User: The target is HprK-related kinase A from Pseudomonadota: MSSLAGTVSALAPDVFAERLREGLGLRIGPFDFRLRVRVPGLAHALHSLYGAHPVLDDERVFHGHVSLDEVRARWPGSPRRVRFRVDGRRPHEDRPIGHALAVLEWGLNLVIALRFHGWLLLHAAVLERDGRALVMPAMPGHGKTTLCAALAHRGWRLLSDEFGIVRPGSTDFVPLPRPMP

The starting antibody Fv, numbered sequentially along each chain, is: VH: DVQLQESGPSLVKPSQTLSLTCSVTGDSITDGSWSWIRKFPGNRLEYMGYVLYNGSTAYNPSLKSRISITRDTSKNQYYLDLNSVTTEDTATYYCANTLRGYWGQGTLVTVSA VL: DIVLTQSPATLSVTPGNSVSLSCRASQSVGIYLHWYQQKSHESPRLLIKFATRRMSGIPSRFSGSGSGTDFTLSINSVETEDFGMYFCQQILTSNSTFGGGTKLEIK

Backbone model:
């Protein structure tokens, strides 16, 4: 049993920011997301951008659990970065903090594409050369990284080092898009 | 480990400006919402307003012509200015982050000639 | 403004008995209501956030219920340290408001 609590715009900006930091259910089109965002200042932009979207209670099954966190600097002077996760996994490397909104929106769109189109997400490295893909599904520790590096030196382009996307009923791979700068 | 501490005068003359400082330790005022609340004699609480992590403010409409909440992120402090006070502004003033349950100890401000 | 009406204004209770405190909003605030305890010469202490979420460190004898316009704070088996003032706060809007309070006192 679930209920809608109203839209994002019905929440005061400070309440929205706090809910978002703790984890907030948000409906975007037909998809229910649980968002957790811990990036300074981002909540203001999200409050505006998602103002008309329904806020959801916690007692439901979500299509995707996404988070975006600032990565703590290891040393003074380290570049500030953000880390995106979907359902506990990192589909790409940490990105500059200035890209935070774009990274989050890319991640939401990824979940929508996977669910809406019925695409399969394979745990495999995918390399490309001359319009053909090489898929290397392997357990951790099977030398995949070493082979990927060797192939990169021989003119293969790495499309993804962890996940490949396949349309059902097809042998074609959809490249995992990198977040735009 | 998060502490809020009010400071400022305890006595203010009518028509003057009441100015208070909230010093925050253990958390950054560039994250969250930072408020001023006052408690009148007789136990009535009034929410006065806040400053957000991005510097934007919202004020109680009954105070909007007289109130200003500002901040200095380099000092991790935020401030209350209440203009043109009267004896009806006598209250205990708290700084707070009410969404996280952080409150200062409160400072009694008396408005008297 | 959203007006919060707390009742009763004063509630006398013998330790060990259970009580319920009421907060009624003049218009719906959804789940966006907090409950506070304030003892003499102390700052308010947040007991319950978002109508039902008990804060860490708050005894389990405190519970909150309700949504929309009618909210209840329940104290099971009142202890002597529970006497004092209780306030509700609506946090739905940027112009947040508090109720007038309920004084819980020993019978």
């Amino acid at each position: 049993m679930s209920s809608l609590a109203g839209t994002v715009s019905a929440l005061a900006p400070d309440v929205f920011a706090e809910r978002l930091r703790e984890g907030l259910g948000l409906r975007i089109g037909p998809f229910d997301f649980r968002l957790r965002v811990r990036v300074p200042g981002l909540a203001h932009a999200l409050h505006s951008l998602y103002g008309a979207h329904p806020v959801l209670d916690d007692e439901r099954v979500f299509h995707g659990h996404v988070s975006l966190d600032e990565v703590r600097a290891r040393w003074p002077g380290s570049p500030r970065r953000v880390r995106f996760r979907v359902d506990g996994r990192r589909p790409h490397e940490d990105r500059p903090i200035g890209h935070a909104l774009a990274v989050l929106e890319w991640g939401l769109n990824l979940v929508i594409a996977l669910r809406f189109h019925g695409w399969l997400l394979l745990h495999a490295a995918v390399l490309e050369r001359d319009g053909r893909a090489l898929v290397m599904p392997a357990m951790p520790g099977h030398g995949k990284t070493t082979l990927c590096a060797a192939l990169a030196h021989r003119g293969w382009r790495l499309l993804s080092d962890e996940f490949g996307i396949v349309r059902p009923g097809s042998t074609d791979f959809v490249p995992l898009p990198r977040p735009m700068p | 480990d998060v502490q809020l501490q009010e400071s400022g005068p305890s006595l203010v003359k009518p028509s003057q400006t009441l100015s208070l400082t909230c010093s925050v330790t253990g958390d950054s005022i560039t994250d969250g919402s930072w408020s001023w609340i006052r408690k009148f004699p007789g136990n009535r609480l009034e929410y006065m307003g806040y400053v957000l992590y991005n510097g934007s403010t919202a004020y109680n409409p009954s105070l909007k012509s007289r109130i200003s909440i500002t901040r200095d992120t380099s000092k991790n402090q935020y401030y209350l200015d209440l203009n043109s006070v009267t004896t009806e502004d006598t209250a205990t003033y708290y700084c707070a982050n009410t969404l996280r349950g952080y409150w200062g100890q409160g400072t009694l401000v008396t408005v008297s000639a | 403004d959203i007006v919060l009406t707390q009742s009763p204004a004063t509630l006398s209770v013998t330790p060990g008995n259970s009580v319920s405190l009421s907060c009624r909003a003049s218009q719906s605030v959804g789940i966006y209501l907090h409950w506070y305890q304030q003892k003499s010469h102390e700052s308010p202490r947040l007991l319950i956030k978002f109508a039902t979420r008990r804060m860490s460190g708050i005894p389990s004898r405190f519970s909150g219920s309700g949504s929309g316009t009618d909210f209840t704070l329940s104290i099971n088996s009142v202890e002597t340290e529970d006497f004092g003032m209780y306030f509700c706060q609506q946090i739905l809007t940027s112009n947040s408001t508090f109720g007038g309070g309920t004084k819980l006192e020993i019978k």

All structures and binding outcomes here are computed, not measured.

Might the heavy-chain Y50H variant be expected to bind the target more poorly?

Model: No, predicted binding is similar, so the parent sequence stays. Heavy-chain Y50 rests against target D14, which the smaller histidine only grazes. Heavy-chain Y53 also loses contact with target A17, G41 and the H44 backbone, suggesting that these contacts matter little.

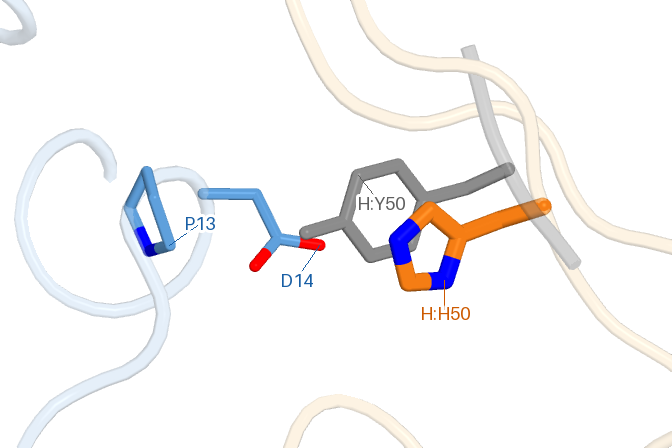
Heavy-chain Y50H near target P13 and D14, with the old side chain gray, the new one orange and target residues blue. Here and below, any dashes link polar atoms that lie close in one sampled model; only those that persist from model to model count as bonds in the text.

User: Where does heavy-chain S33F + light-chain S94L land relative to the parent sequence?

Model: Far below it in predicted binding. Heavy-chain S33 hydrogen-bonds to target D14, while light-chain S94 skims target A12 and P13. The variant cannot be placed reliably. Phenylalanine may crowd D14, but this round cannot separate the two mutations.

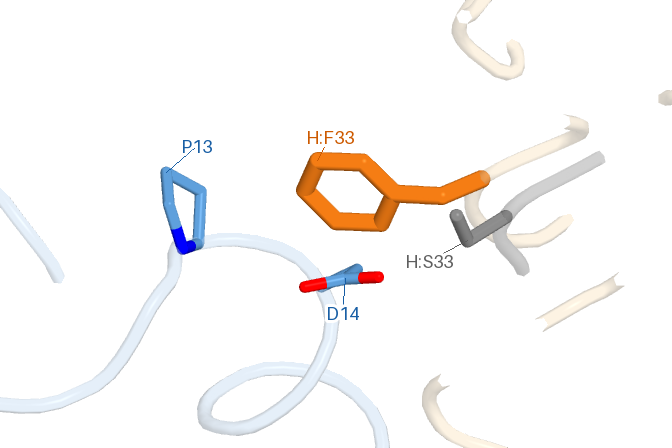
Heavy-chain S33F, overlaid on the earlier design's pose, with target P13 and D14.

User: Does heavy-chain Y53A make this binder stickier?

Model: No, it is predicted to be about equally sticky, and is not kept. The tyrosine lies against target A17, G41 and H44 and hydrogen-bonds to the H44 backbone. Alanine makes no lasting contact, so the ring appears dispensable despite all it touches.

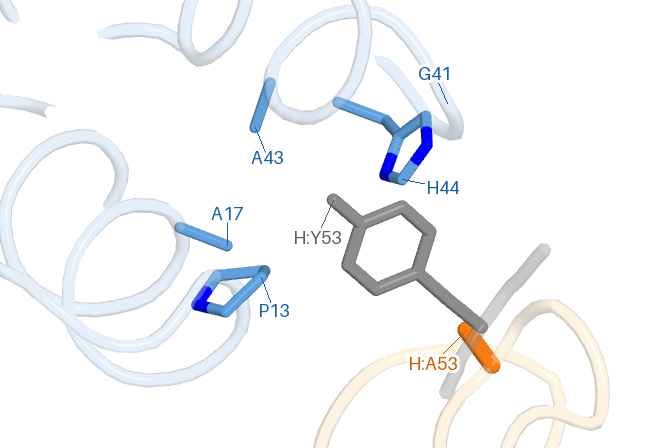
Heavy-chain Y53A with target P13, A17, G41, A43 and H44.

User: Does light-chain L92D represent an improvement in binding?

Model: No, a large regression is predicted. The backbone of light-chain L92 hydrogen-bonds to that of target A12, and with aspartate no dependable binding mode emerges. One possible reason is the cost of stripping water from a charge beside that backbone pairing.

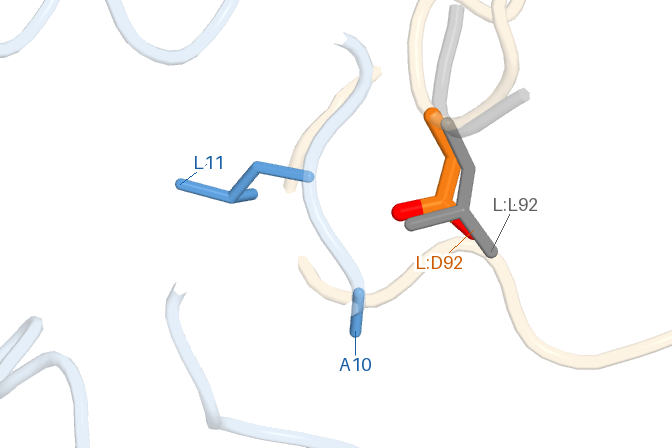
Light-chain L92D with target A10 and L11.

User: Rank heavy-chain L52F + light-chain Y32D against the parent sequence: which binds more strongly?

Model: The parent sequence, by a wide predicted margin. Heavy-chain L52 touches target D14, while light-chain Y32 covers target L11 and V15 and hydrogen-bonds to R19. The variant's placement is uncertain. Replacing a ring with a charge beside hydrophobic residues could be costly, though the bulkier phenylalanine may also contribute.

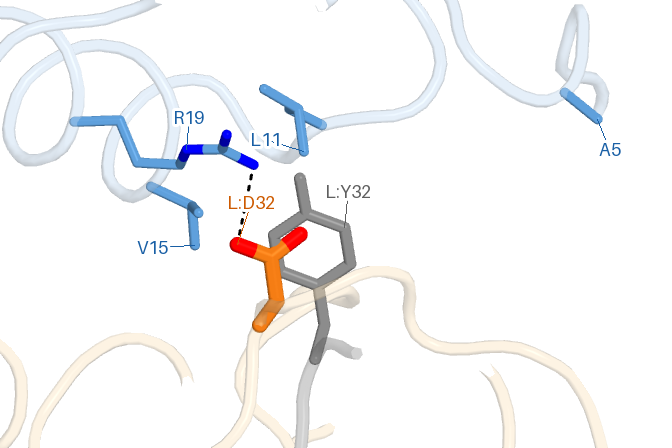
Light-chain Y32D with target A5, L11, V15 and R19.

User: Might heavy-chain R100E be expected to bind more poorly?

Model: Yes, much poorer binding is expected. The arginine forms a salt bridge with target E18, despite lying near target R21. The glutamate variant has no convincing fit, plausibly because its negative charge repels E18.

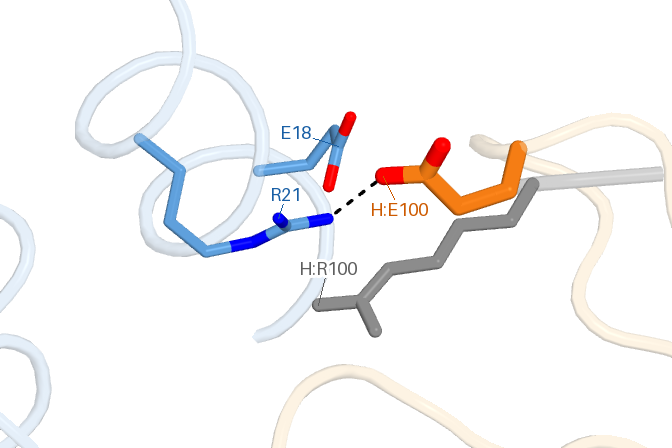
Heavy-chain R100E with target E18 and R21.

User: Where does heavy-chain L99Y land relative to the parent sequence?

Model: Below it in the predictions, so the starting design remains the parent sequence. The leucine nestles against target D14, V15 and E18. Tyrosine may be too large for that spot on the helix, though there is no trustworthy structure to confirm it.

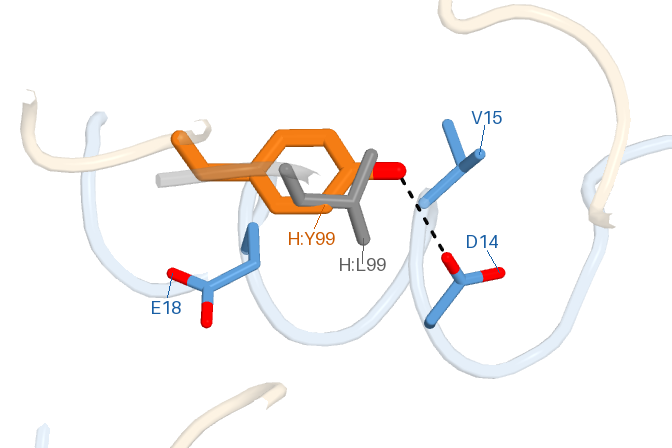
Heavy-chain L99Y with target D14, V15 and E18.

User: Does light-chain S96R make the binder stickier?

Model: Yes, it is predicted to be stickier, and becomes the parent sequence. Serine has no stable target contact, whereas the long, positive arginine reaches target D14 to form a salt bridge, the likely source of the gain. Elsewhere, heavy-chain Y50 leaves D14, heavy-chain Y53 trades target A17 and G41 for a hydrogen bond to H44, and light-chain K49 settles against target E22.

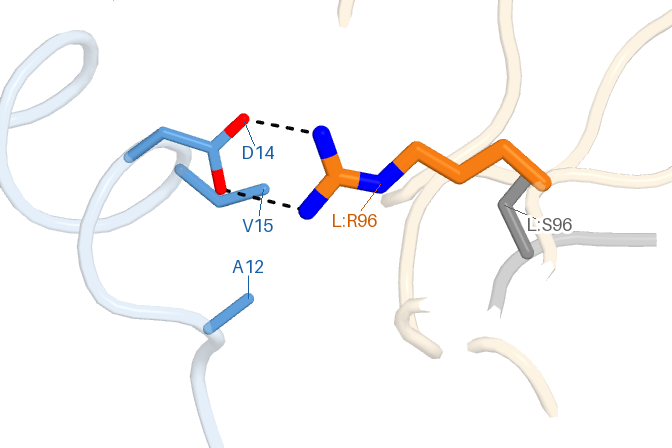
Light-chain S96R with target A12, D14 and V15.

User: Is light-chain R53N an improvement?

Model: Yes, a predicted improvement, and it is carried forward. The arginine's salt bridge with target E22 gives way to a faint contact, but light-chain I31 and Y32 now meet target D57, with Y32 forming a hydrogen bond. The shorter side chain may let the light chain sit more favorably, outweighing the lost charge pair.

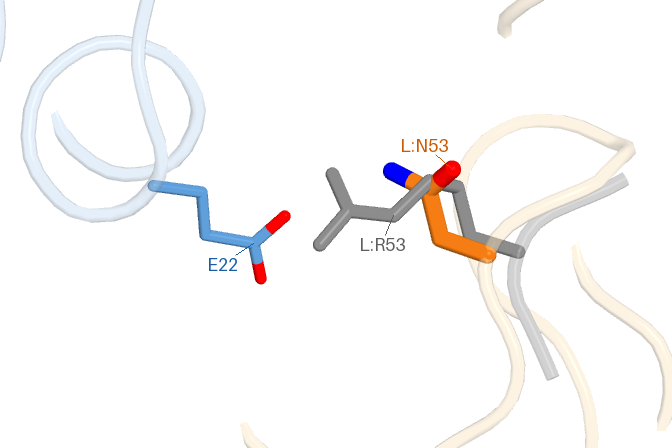
Light-chain R53N with target E22.

User: Rank light-chain I31H against the parent sequence: which binds more strongly?

Model: The parent sequence is predicted to bind more strongly. Isoleucine fits against target R19 and D57, while histidine only brushes D57. The lost packing probably explains the decline.

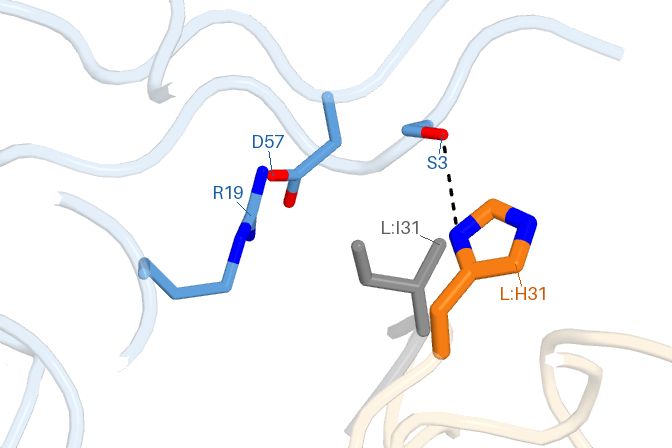
Light-chain I31H with target S3, R19 and D57.

User: Might heavy-chain L52E be expected to bind more poorly?

Model: No, computed binding is similar, and the parent sequence is unchanged. Leucine's packing against target D14 is replaced by a negative charge near that aspartate. The contacts do not explain why this is tolerated.

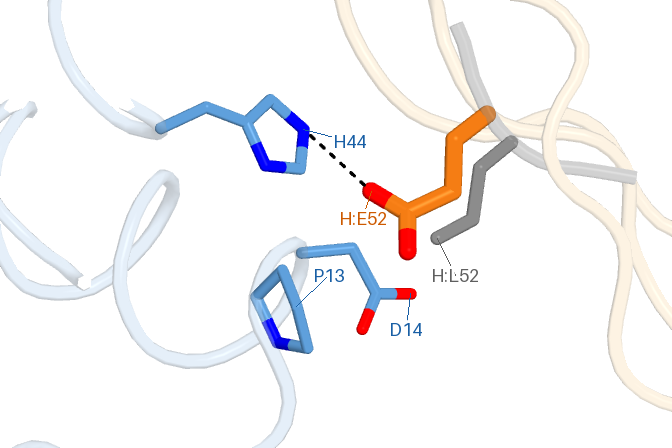
Heavy-chain L52E with target P13, D14 and H44.

User: Where does heavy-chain S33V+L99H land relative to the parent sequence?

Model: On par in the predictions, so neither mutation is kept. Valine still touches target D14 but lacks serine's hydrogen bond. Histidine adds a hydrogen bond to D14 and retains leucine's contact with target E18, while losing V15. These changes may offset each other.

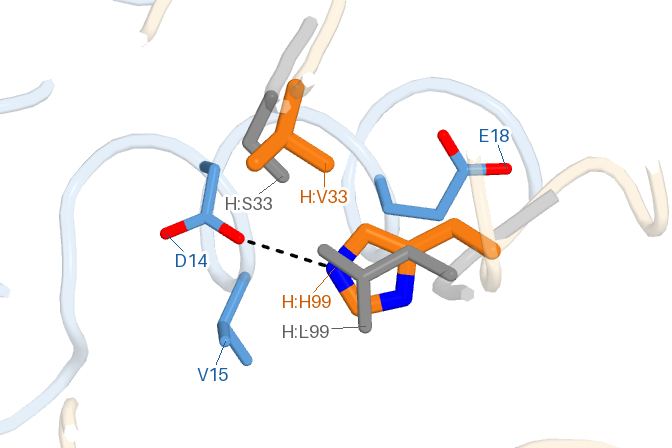
Heavy-chain S33V+L99H with target D14, V15 and E18.

User: Does heavy-chain S33G+L52E make the binder stickier?

Model: Yes, stickier as modelled, and both mutations join the parent sequence. Glycine gives up serine's hydrogen bond to target D14. Where leucine simply touched D14, glutamate now lies against target P13 and D14 and hydrogen-bonds to the D14 backbone, despite their like charges. Since heavy-chain L52E alone is neutral, glycine makes the difference in this pairing, perhaps by giving glutamate room to approach.

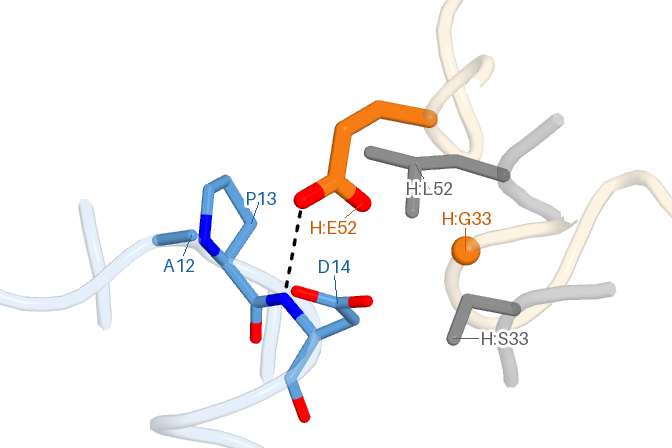
Heavy-chain S33G+L52E with target A12, P13 and D14.

User: Does light-chain Y32R+F50V represent an improvement?

Model: No, the prediction is a severe regression. Light-chain Y32 spans target L11, V15, R19 and D57, hydrogen-bonding to D57, and light-chain F50 covers target E18, R19 and E22. The variant has no reliable docked structure. Losing both rings probably removes broad packing, and arginine may repel R19, but neither mutation can be blamed alone.

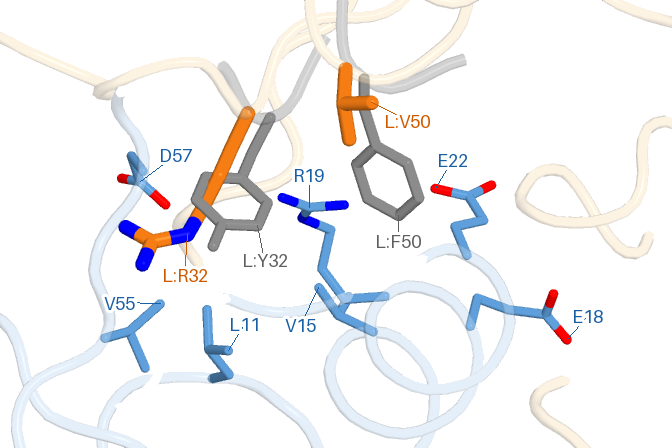
Light-chain Y32R+F50V with target L11, V15, E18, R19, E22, V55 and D57.

User: Rank heavy-chain R100A + light-chain I91L against the parent sequence: which binds more strongly?

Model: Neither; they are predicted to be equivalent, and the parent sequence stands. Alanine drops the salt bridge to target E18, and leucine meets target V15 more lightly than isoleucine does. That bridge seems expendable here, suggesting that heavy-chain R100E suffers mainly from its added negative charge, although the two rounds have different parent sequences.

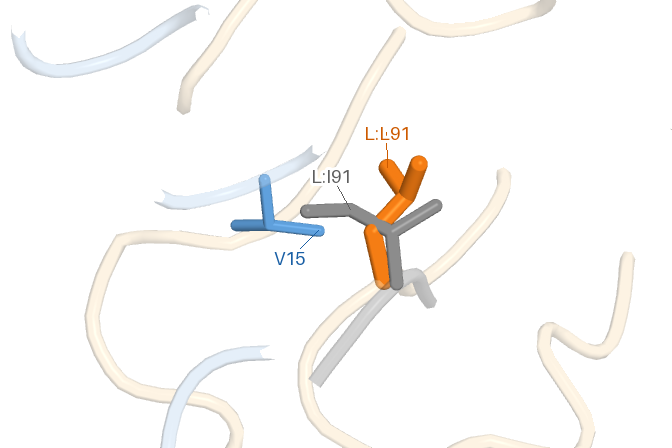
Light-chain I91L with target V15.

User: Which design is best overall?

Model: The one carrying heavy-chain S33G+L52E and light-chain R53N+S96R. Its interface is confidently modelled, and it is predicted to bind far better than the start.

Its sequence is: VH: DVQLQESGPSLVKPSQTLSLTCSVTGDSITDGGWSWIRKFPGNRLEYMGYVEYNGSTAYNPSLKSRISITRDTSKNQYYLDLNSVTTEDTATYYCANTLRGYWGQGTLVTVSA VL: DIVLTQSPATLSVTPGNSVSLSCRASQSVGIYLHWYQQKSHESPRLLIKFATNRMSGIPSRFSGSGSGTDFTLSINSVETEDFGMYFCQQILTSNRTFGGGTKLEIK

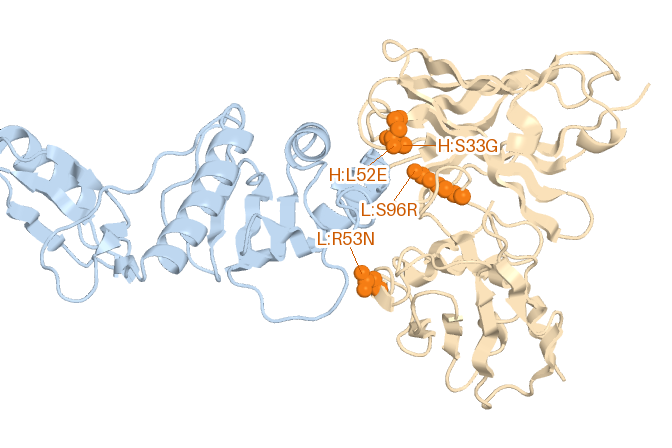
The whole final complex, with the target pale blue, the binder pale orange and side chains that differ from the start as orange spheres.

User: What does this target want from a binder?

Model: The predictions favor a mix of charge pairing and close packing along the target's acidic helix. Target D14 suits a long, positive side chain at light-chain 96, and accepts glutamate at heavy-chain 52 against its backbone when heavy-chain 33 is glycine. Farther along, light-chain K49 forms salt bridges with target E18 and E22. Positive charge is not always preferred: at light-chain 53, asparagine, which hydrogen-bonds to E22 in the final design, is favored over arginine.

For packing, the predictions favor keeping the aromatic light-chain Y32 and F50, along with the aliphatic light-chain I31 and heavy-chain L99, around target V15, E18, R19 and D57. Heavy-chain 50 and 53 look more permissive.

They disfavor acidic residues at heavy-chain 100 and light-chain 92, tyrosine at heavy-chain 99 and histidine at light-chain 31. A bulky ring at heavy-chain 33 and either charge at light-chain 32 also look risky, though that evidence comes only from paired mutations.